User: The target is SUS1, a transcription and mRNA export factor from Eremothecium gossypii, and the binder is a 72-residue minibinder.

Target sequence: MTAKDKEALELRAQIQQHLVESGNYERISNKLAQRLLDEGWIDQVKKLTRETMEDDNTTNFSEVLKRVEPEAVSLVSANTKNEIMQQIKAFLCDILDTQ

Starting binder: MLEFYKRLVKQILKAFARKVKREEKAQLRAKYGGVSPKTINIASDTREDTVILGGRVLNALEKKLEEQDAAN

Co-folded model of the target and the binder:
């Protein structure tokens, strides 16, 4: 392992520790959970999952996930996605600006 | 059935987190092109962050749903 590789691993560990210690994961996670509940996303996913199981006549988790996942990700509102992106961006920009 | 939905939602949230971080990485590279690409990649590409975020969101959802049920 080169000195540059060791330095990169140490930087990664410092970033991950900062994310945990600063509460950014918890703050972002709580915000996303609340927005998904408020916009009815959980109910939409349940409905989509039920319809997919009926249409494909399957209860296999991998088969259901494969079909539901892309649609369910797209069901997250643009406002929710943008808010979460801005919070992640603000955090990463703080880290990048201190270099 | 409840465990099936919880497992499914957790995987979907992980996929969402990965999509968001990938889009953010592209924006950061465009904005901070003069900054070390190594630092941007490390901050953006940690797989553990998306796994941790997905699990934390699921836990937060379960807690909020339990609070709603307790109000009944």
């Amino acid at each position: 392992m080169t000195a540059k590789d060791k330095e990169a691993l140490e930087l990664r560990a410092q970033i991950q520790q900062h994310l945990v210690e600063s509460g950014n994961y918890e703050r972002i996670s709580n915000k996303l959970a609340q927005r998904l509940l408020d916009e009815g996303w959980i109910d939409q996913v349940k409905k989509l999952t039920r319809e997919t199981m009926e249409d494909d006549n399957t209860t296999n988790f991998s088969e259901v996930l494969k079909r539901v996942e892309p649609e369910a990700v797209s069901l997250v509102s643009a406002n929710t996605k943008n808010e979460i992106m801005q919070q992640i961006k603000a955090f990463l920009c703080d880290i990048l600006d201190t270099q | 059935m409840l465990e099936f939905y919880k497992r499914l939602v957790k995987q979907i949230l992980k996929a969402f987190a990965r999509k968001v971080k990938r889009e953010e990485k592209a924006q950061l590279r465009a904005k901070y092109g003069g900054v070390s690409p190594k630092t941007i990649n490390i901050a953006s590409d940690t797989r553990e962050d998306t796994v941790i975020l997905g699990g934390r969101v699921l836990n937060a959802l379960e807690k909020k749903l339990e609070e709603q049920d307790a109000a009944n």

What is the site like?

Reply: It is an extended, mostly helical surface of hydrophobic side chains mixed with charged ones, met by three binder helices. All structures and binding outcomes here are computed predictions, not measurements. Each mutant is compared with the template, the best design so far.

User: Binder R56, in helix 3, rests against target Y25. True or false: R56S is predicted to outperform the template.

Reply: False, it probably underperforms, so the template stays. Serine hydrogen-bonds to target N30 and the pose shifts. A longer or positively charged side chain may suit this spot better.

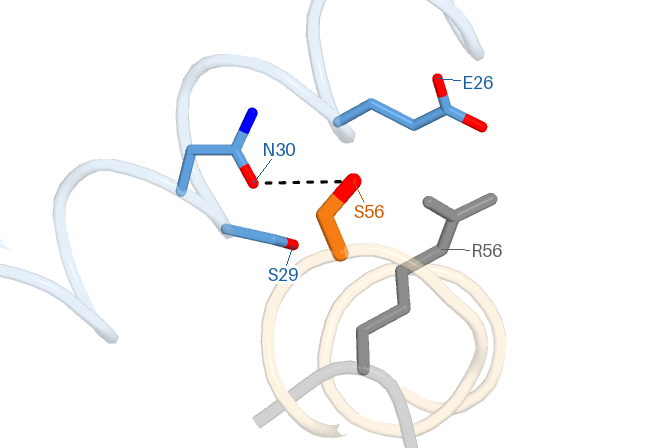
R56S beside target E26, S29 and N30, with the old side chain gray, the new one orange and target residues blue. The close-ups each come from a single predicted structure, whose polar contacts are dashed; only those that persist from model to model count as bonds in the text.

User: Binder I12, in helix 1, touches target W41, E69 and A72. Does I12R show enhanced predicted affinity?

Reply: No, greatly diminished, and I12 stays. The mutant cannot be placed reliably, so its contacts are unknown. Burying a charge in a largely nonpolar patch is plausibly costly.

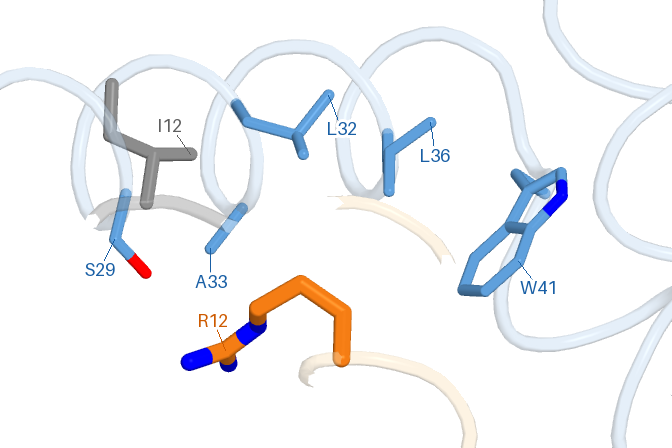
I12R with target S29, L32, A33, L36 and W41.

User: Binder A15 meets target E69, and binder T46 meets target R12. Is A15Q with T46Y expected to enhance or reduce affinity?

Reply: It is expected to reduce it, so both are dropped. No dependable pose emerges. Either larger side chain could crowd the interface, but their effects cannot be separated.

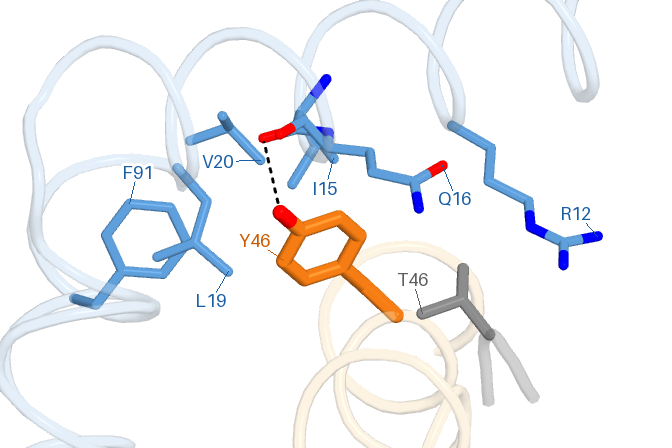
T46Y with target R12, I15, Q16 and L19.

User: Binder E24 touches target K89 and hydrogen-bonds to its backbone, while binder V51 has no consistent partner. Were the binder to carry E24L and V51I, how would it fare?

Reply: Far better, by prediction, and this becomes the template. From helix 1, L24 lies against target I88, K89 and L92. From helix 2, I51 reaches target L19, I28, S29 and I88. Covering hydrophobic surface from two helices probably outweighs the lost hydrogen bond, though neither replacement can take the credit alone.

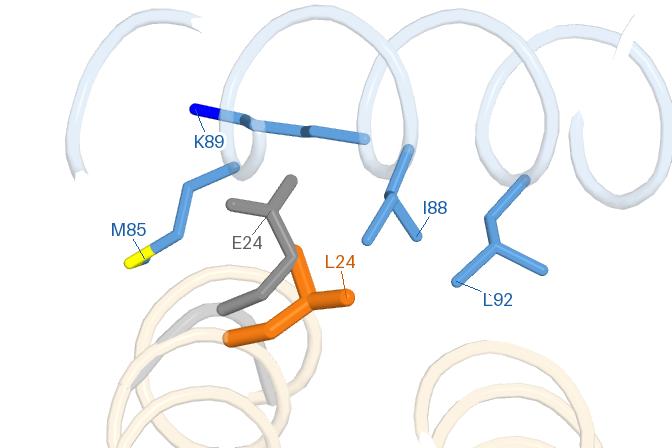
E24L with target M85, I88, K89 and L92.

User: Binder E48, in helix 2, makes no lasting target contact. True or false: E48V is predicted to outperform the template.

Reply: True, slightly, and it is carried forward. Valine only grazes target I88, so the benefit may come from removing a charge near hydrophobic surface.

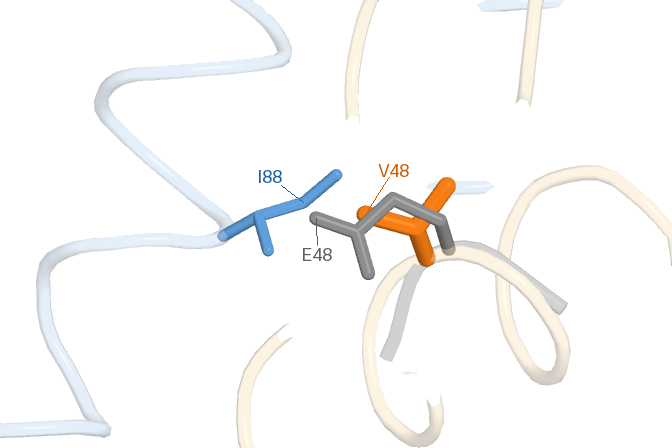
E48V with target I88.

User: One turn away, binder S44 just brushes target L92. Does S44V show enhanced predicted affinity?

Reply: Yes, enhanced, and it joins the template. Valine also only brushes L92, so direct contact explains little. Binder L24 gains target M85 and I88 while binder I42 loses target A8 and L11, suggesting that the helices settle differently.

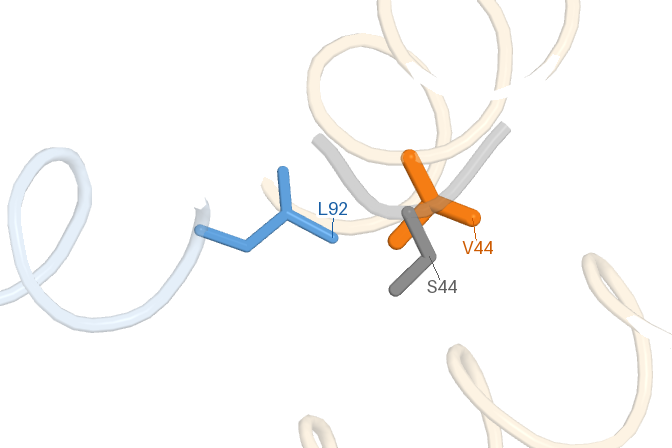
S44V with target L92.

User: Binder R56 now lies against target E26 and S29. Is R56K expected to enhance or reduce affinity?

Reply: Neither is expected, so arginine stays. Lysine keeps both partners, touches target N30 and forms a salt bridge with E26. Unlike serine, it preserves reach and charge, which may be enough.

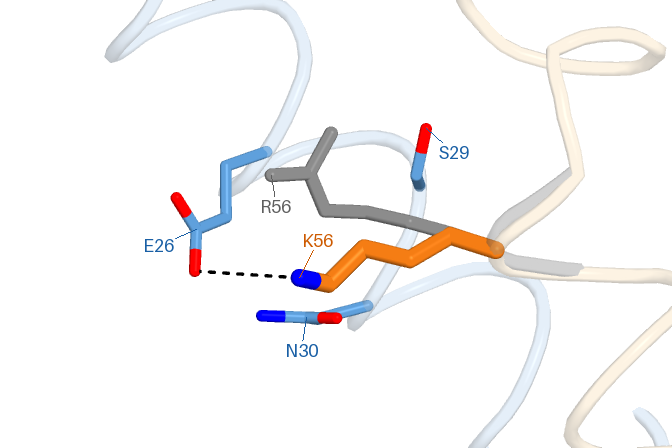
R56K with target E26, S29 and N30.

User: In helix 1, binder K19 touches target K81, and binder K31 touches target C93. How would a mutant with K19V and K31E fare?

Reply: It is predicted to be on par, and neither is kept. V19 skims target V73 and K81, and E31 forms a salt bridge with target K89. Binder Y32 loses its hydrogen bond to the target C93 backbone, possibly offsetting any gain.

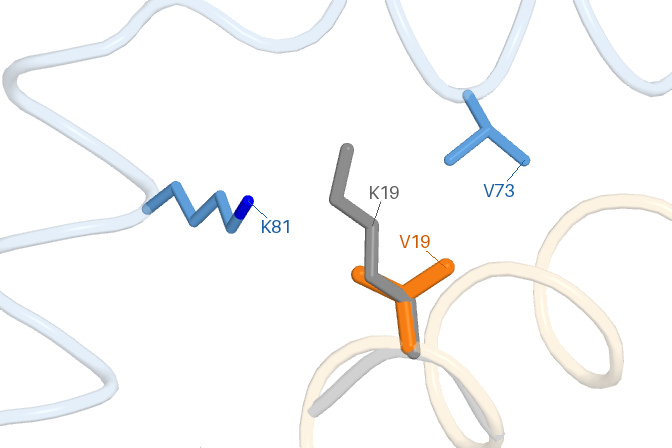
K19V with target V73 and K81.

User: Binder E23 pairs with target K81 and touches M85. Binder I51 contacts target Y25, I28, I88 and F91, its backbone hydrogen-bonding to S29. True or false: E23Y with I51M is predicted to outperform the template.

Reply: False, they tie, and the template stands. Tyrosine keeps target M85 but loses the salt bridge, while methionine reproduces isoleucine's contacts. That patch seems to accept either hydrophobic shape.

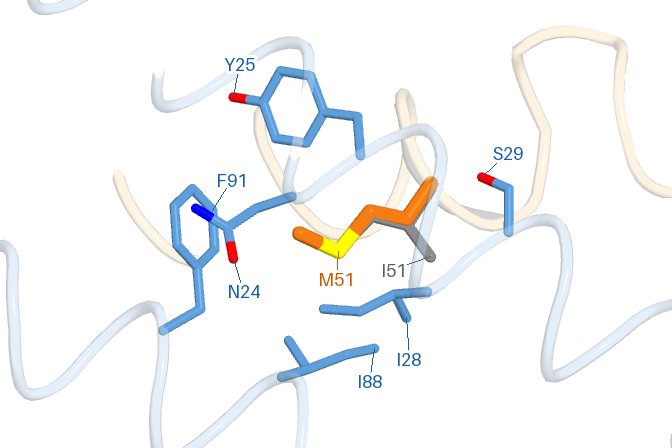
I51M with target Y25, I28, S29, I88 and F91.

User: Binder loop residue Y32 lies on target C93, L96 and D97, hydrogen-bonding to D97 and the C93 backbone. Does Y32H show enhanced predicted affinity?

Reply: No, comparable, so tyrosine stays. Histidine still touches target C93 and L96 and bonds to D97, though the backbone bond goes. A smaller polar ring apparently does much the same job.

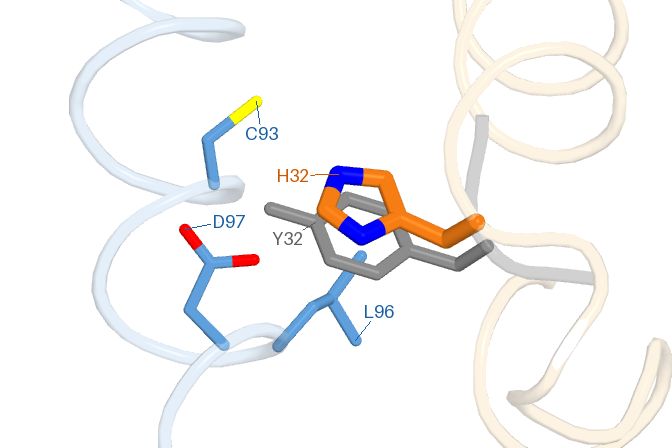
Y32H with target C93, L96 and D97.

User: In helix 2, binder K38 has no regular partner, while binder R47 forms a salt bridge with target E21 and touches Y25, F91, L92 and I95. Is K38D with R47A expected to enhance or reduce affinity?

Reply: It is expected to enhance it, and both enter the template. D38 forms a salt bridge with target K4, A47 keeps only target L92, and binder I42 regains target A8 and L11. The new charge pair may help, as may taking arginine out of hydrophobic surroundings, but no mutant separates the two.

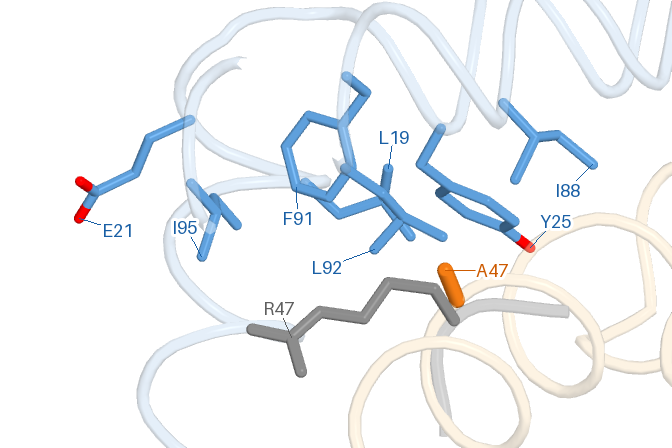
R47A with target E21, Y25, F91, L92 and I95.

User: Binder R7, early in helix 1, leans on target F61. Were the binder to carry R7K, how would it fare?

Reply: On par, by prediction, so R7 remains. Lysine touches the same ring, probably because either side chain offers a hydrocarbon stem.

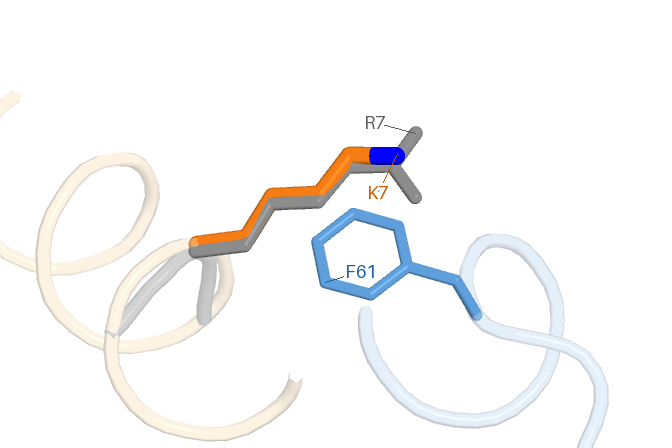
R7K with target F61.

User: Binder Q11 touches target F61 and L65. Binder R56 now contacts target Y25, E26 and S29, with a salt bridge to E26 and hydrogen bonds to S29 and N30. True or false: Q11R with R56K is predicted to outperform the template.

Reply: False, they tie, and neither is adopted. R11 keeps glutamine's partners. K56 stays against target Y25, E26 and S29 without the salt bridge or hydrogen bonds, suggesting that those particular bonds are dispensable.

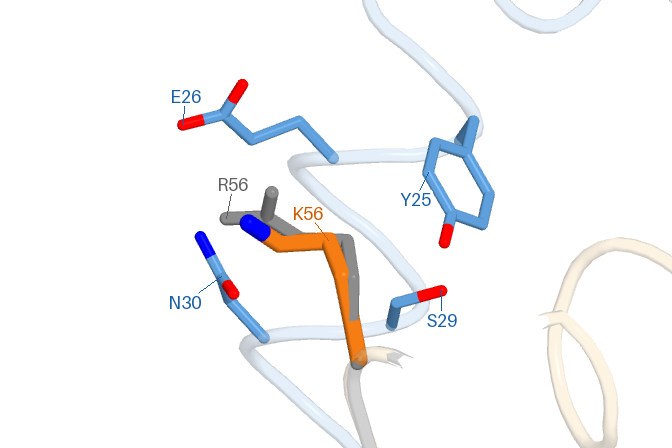
R56K with target Y25, E26, S29 and N30.

User: Binder Q27 hydrogen-bonds to target K89, and binder R7 still meets target F61. Does R7K with Q27E show enhanced predicted affinity?

Reply: No, comparable, so the template is unchanged. K7 retains its contact and E27 forms a salt bridge with target K89. Trading one polar link for another may gain little where water competes for both.

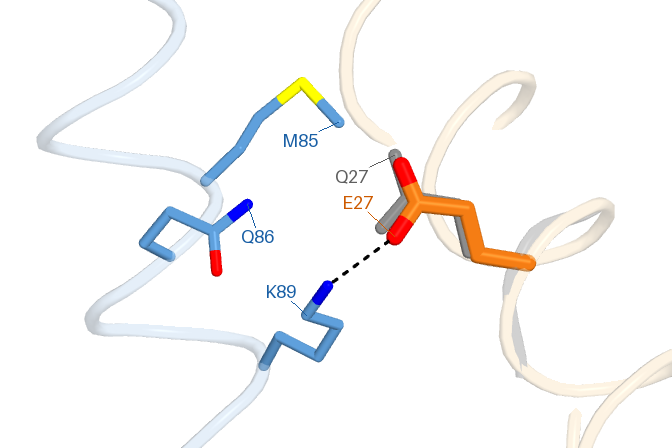
Q27E with target M85, Q86 and K89.

User: Binder L61, in helix 3, sits among target L36, L37, W41 and I42. Is L61W expected to enhance or reduce affinity?

Reply: Neither is expected, and leucine stays. Tryptophan keeps only target I42, but helix 1 gains contacts, including binder L13 with target W41. These may compensate for a ring that fits the patch less fully.

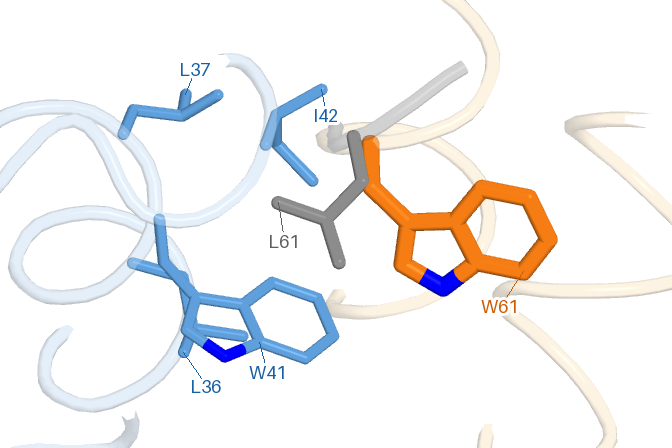
L61W with target L36, L37, W41 and I42.

User: Binder M1 touches target M53. How would the M1I mutant fare?

Reply: It is predicted to be on par and is not kept. Isoleucine finds no stable partner, so this contact at the chain's end probably matters little.

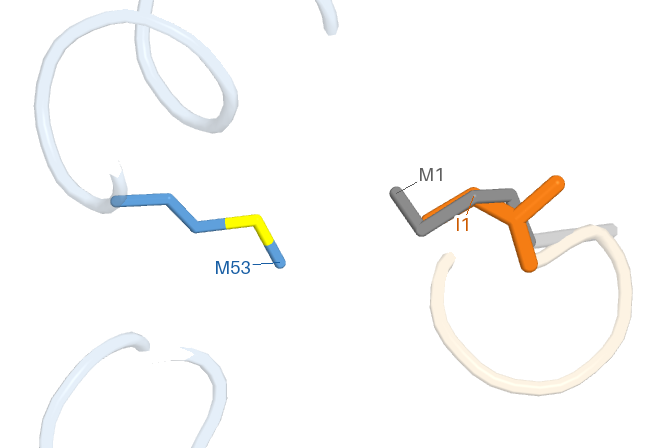
M1I with target M53.

User: Binder A47 touches only target L92. True or false: A47Y is predicted to outperform the template.

Reply: False, they tie, so alanine stays. Tyrosine reaches target I15, L19, I28, I88, F91 and L92 and hydrogen-bonds to N24. However, binder I51 loses its packing against target S29 and I88, so the ring may largely redistribute contact.

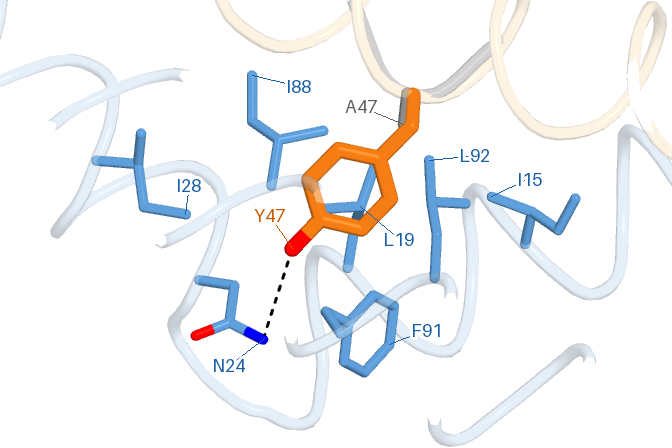
A47Y with target I15, L19, N24, I28, I88, F91 and L92.

User: Binder Q11 still rests on target F61 and L65. Does Q11H show enhanced predicted affinity?

Reply: No, comparable, and Q11 remains. Histidine touches the same pair, as arginine does, which suggests a position tolerant of varied polar side chains.

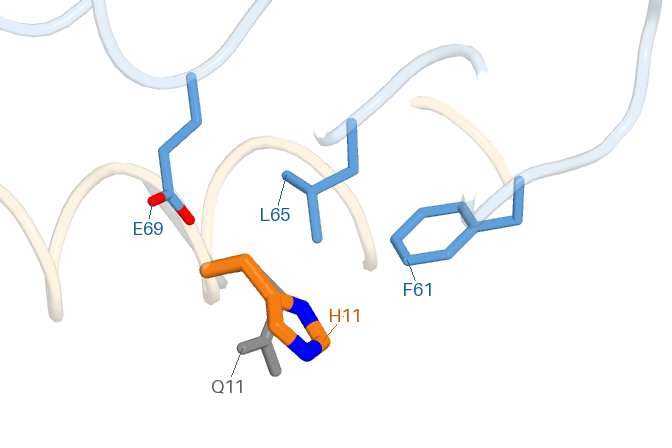
Q11H with target F61, L65 and E69.

User: Binder A47 meets target L92, and binder L65, in helix 3, meets target I42 and K46. Is A47L with L65I expected to enhance or reduce affinity?

Reply: Neither is expected, so both are left out. L47 contacts target I15, L19, I88, F91 and L92, while I65 retains only target I42. The effects could cancel, although tyrosine also suggests that bulk at binder position 47 adds little.

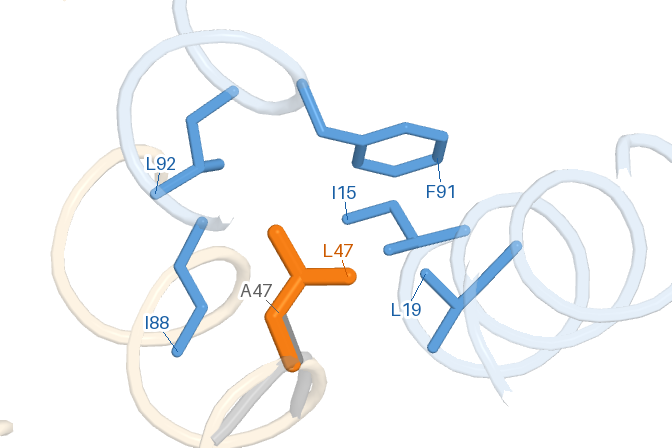
A47L with target I15, L19, I88, F91 and L92.

User: Which design is best overall?

Reply: The template carrying E24L, K38D, S44V, R47A, E48V and V51I. It is predicted to bind far better than the start, with a confidently modelled interface.

Its sequence: MLEFYKRLVKQILKAFARKVKRELKAQLRAKYGGVSPDTINIAVDTAVDTIILGGRVLNALEKKLEEQDAAN

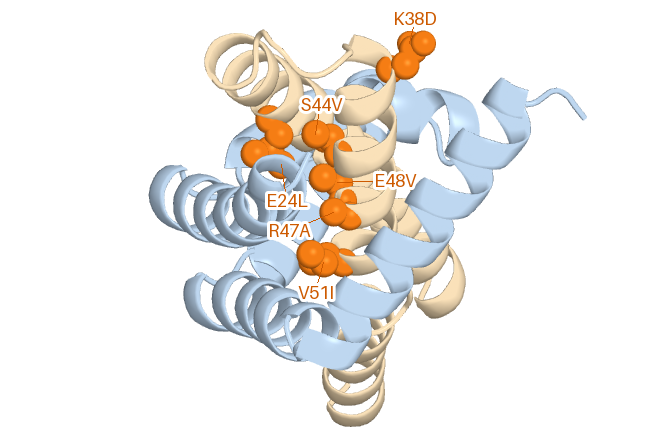
The final complex, with the target pale blue, the binder pale orange and side chains that differ from the start as orange spheres.

User: What does this target want from a binder?

Reply: The predictions favor hydrophobic cover around target L19, I28, I88 and L92. The binder supplies it with leucine at 24 and isoleucine or methionine at 51, supported by valines at 44 and 48. They also favor aspartate at 38, facing target K4, together with alanine at 47, where larger uncharged residues bring no further gain.

Elsewhere, the modelled interface rests on hydrophobic binder residues F4, L8, I12, F16 and L61, a polar ring at 32 and a long, positive side chain at 56. Binder positions 1, 7, 11 and 27 appear tolerant. The predictions argue against arginine at 12 beside target W41, against A15Q combined with T46Y, and probably against serine at 56. An extra salt bridge or more contacts need not improve predicted binding.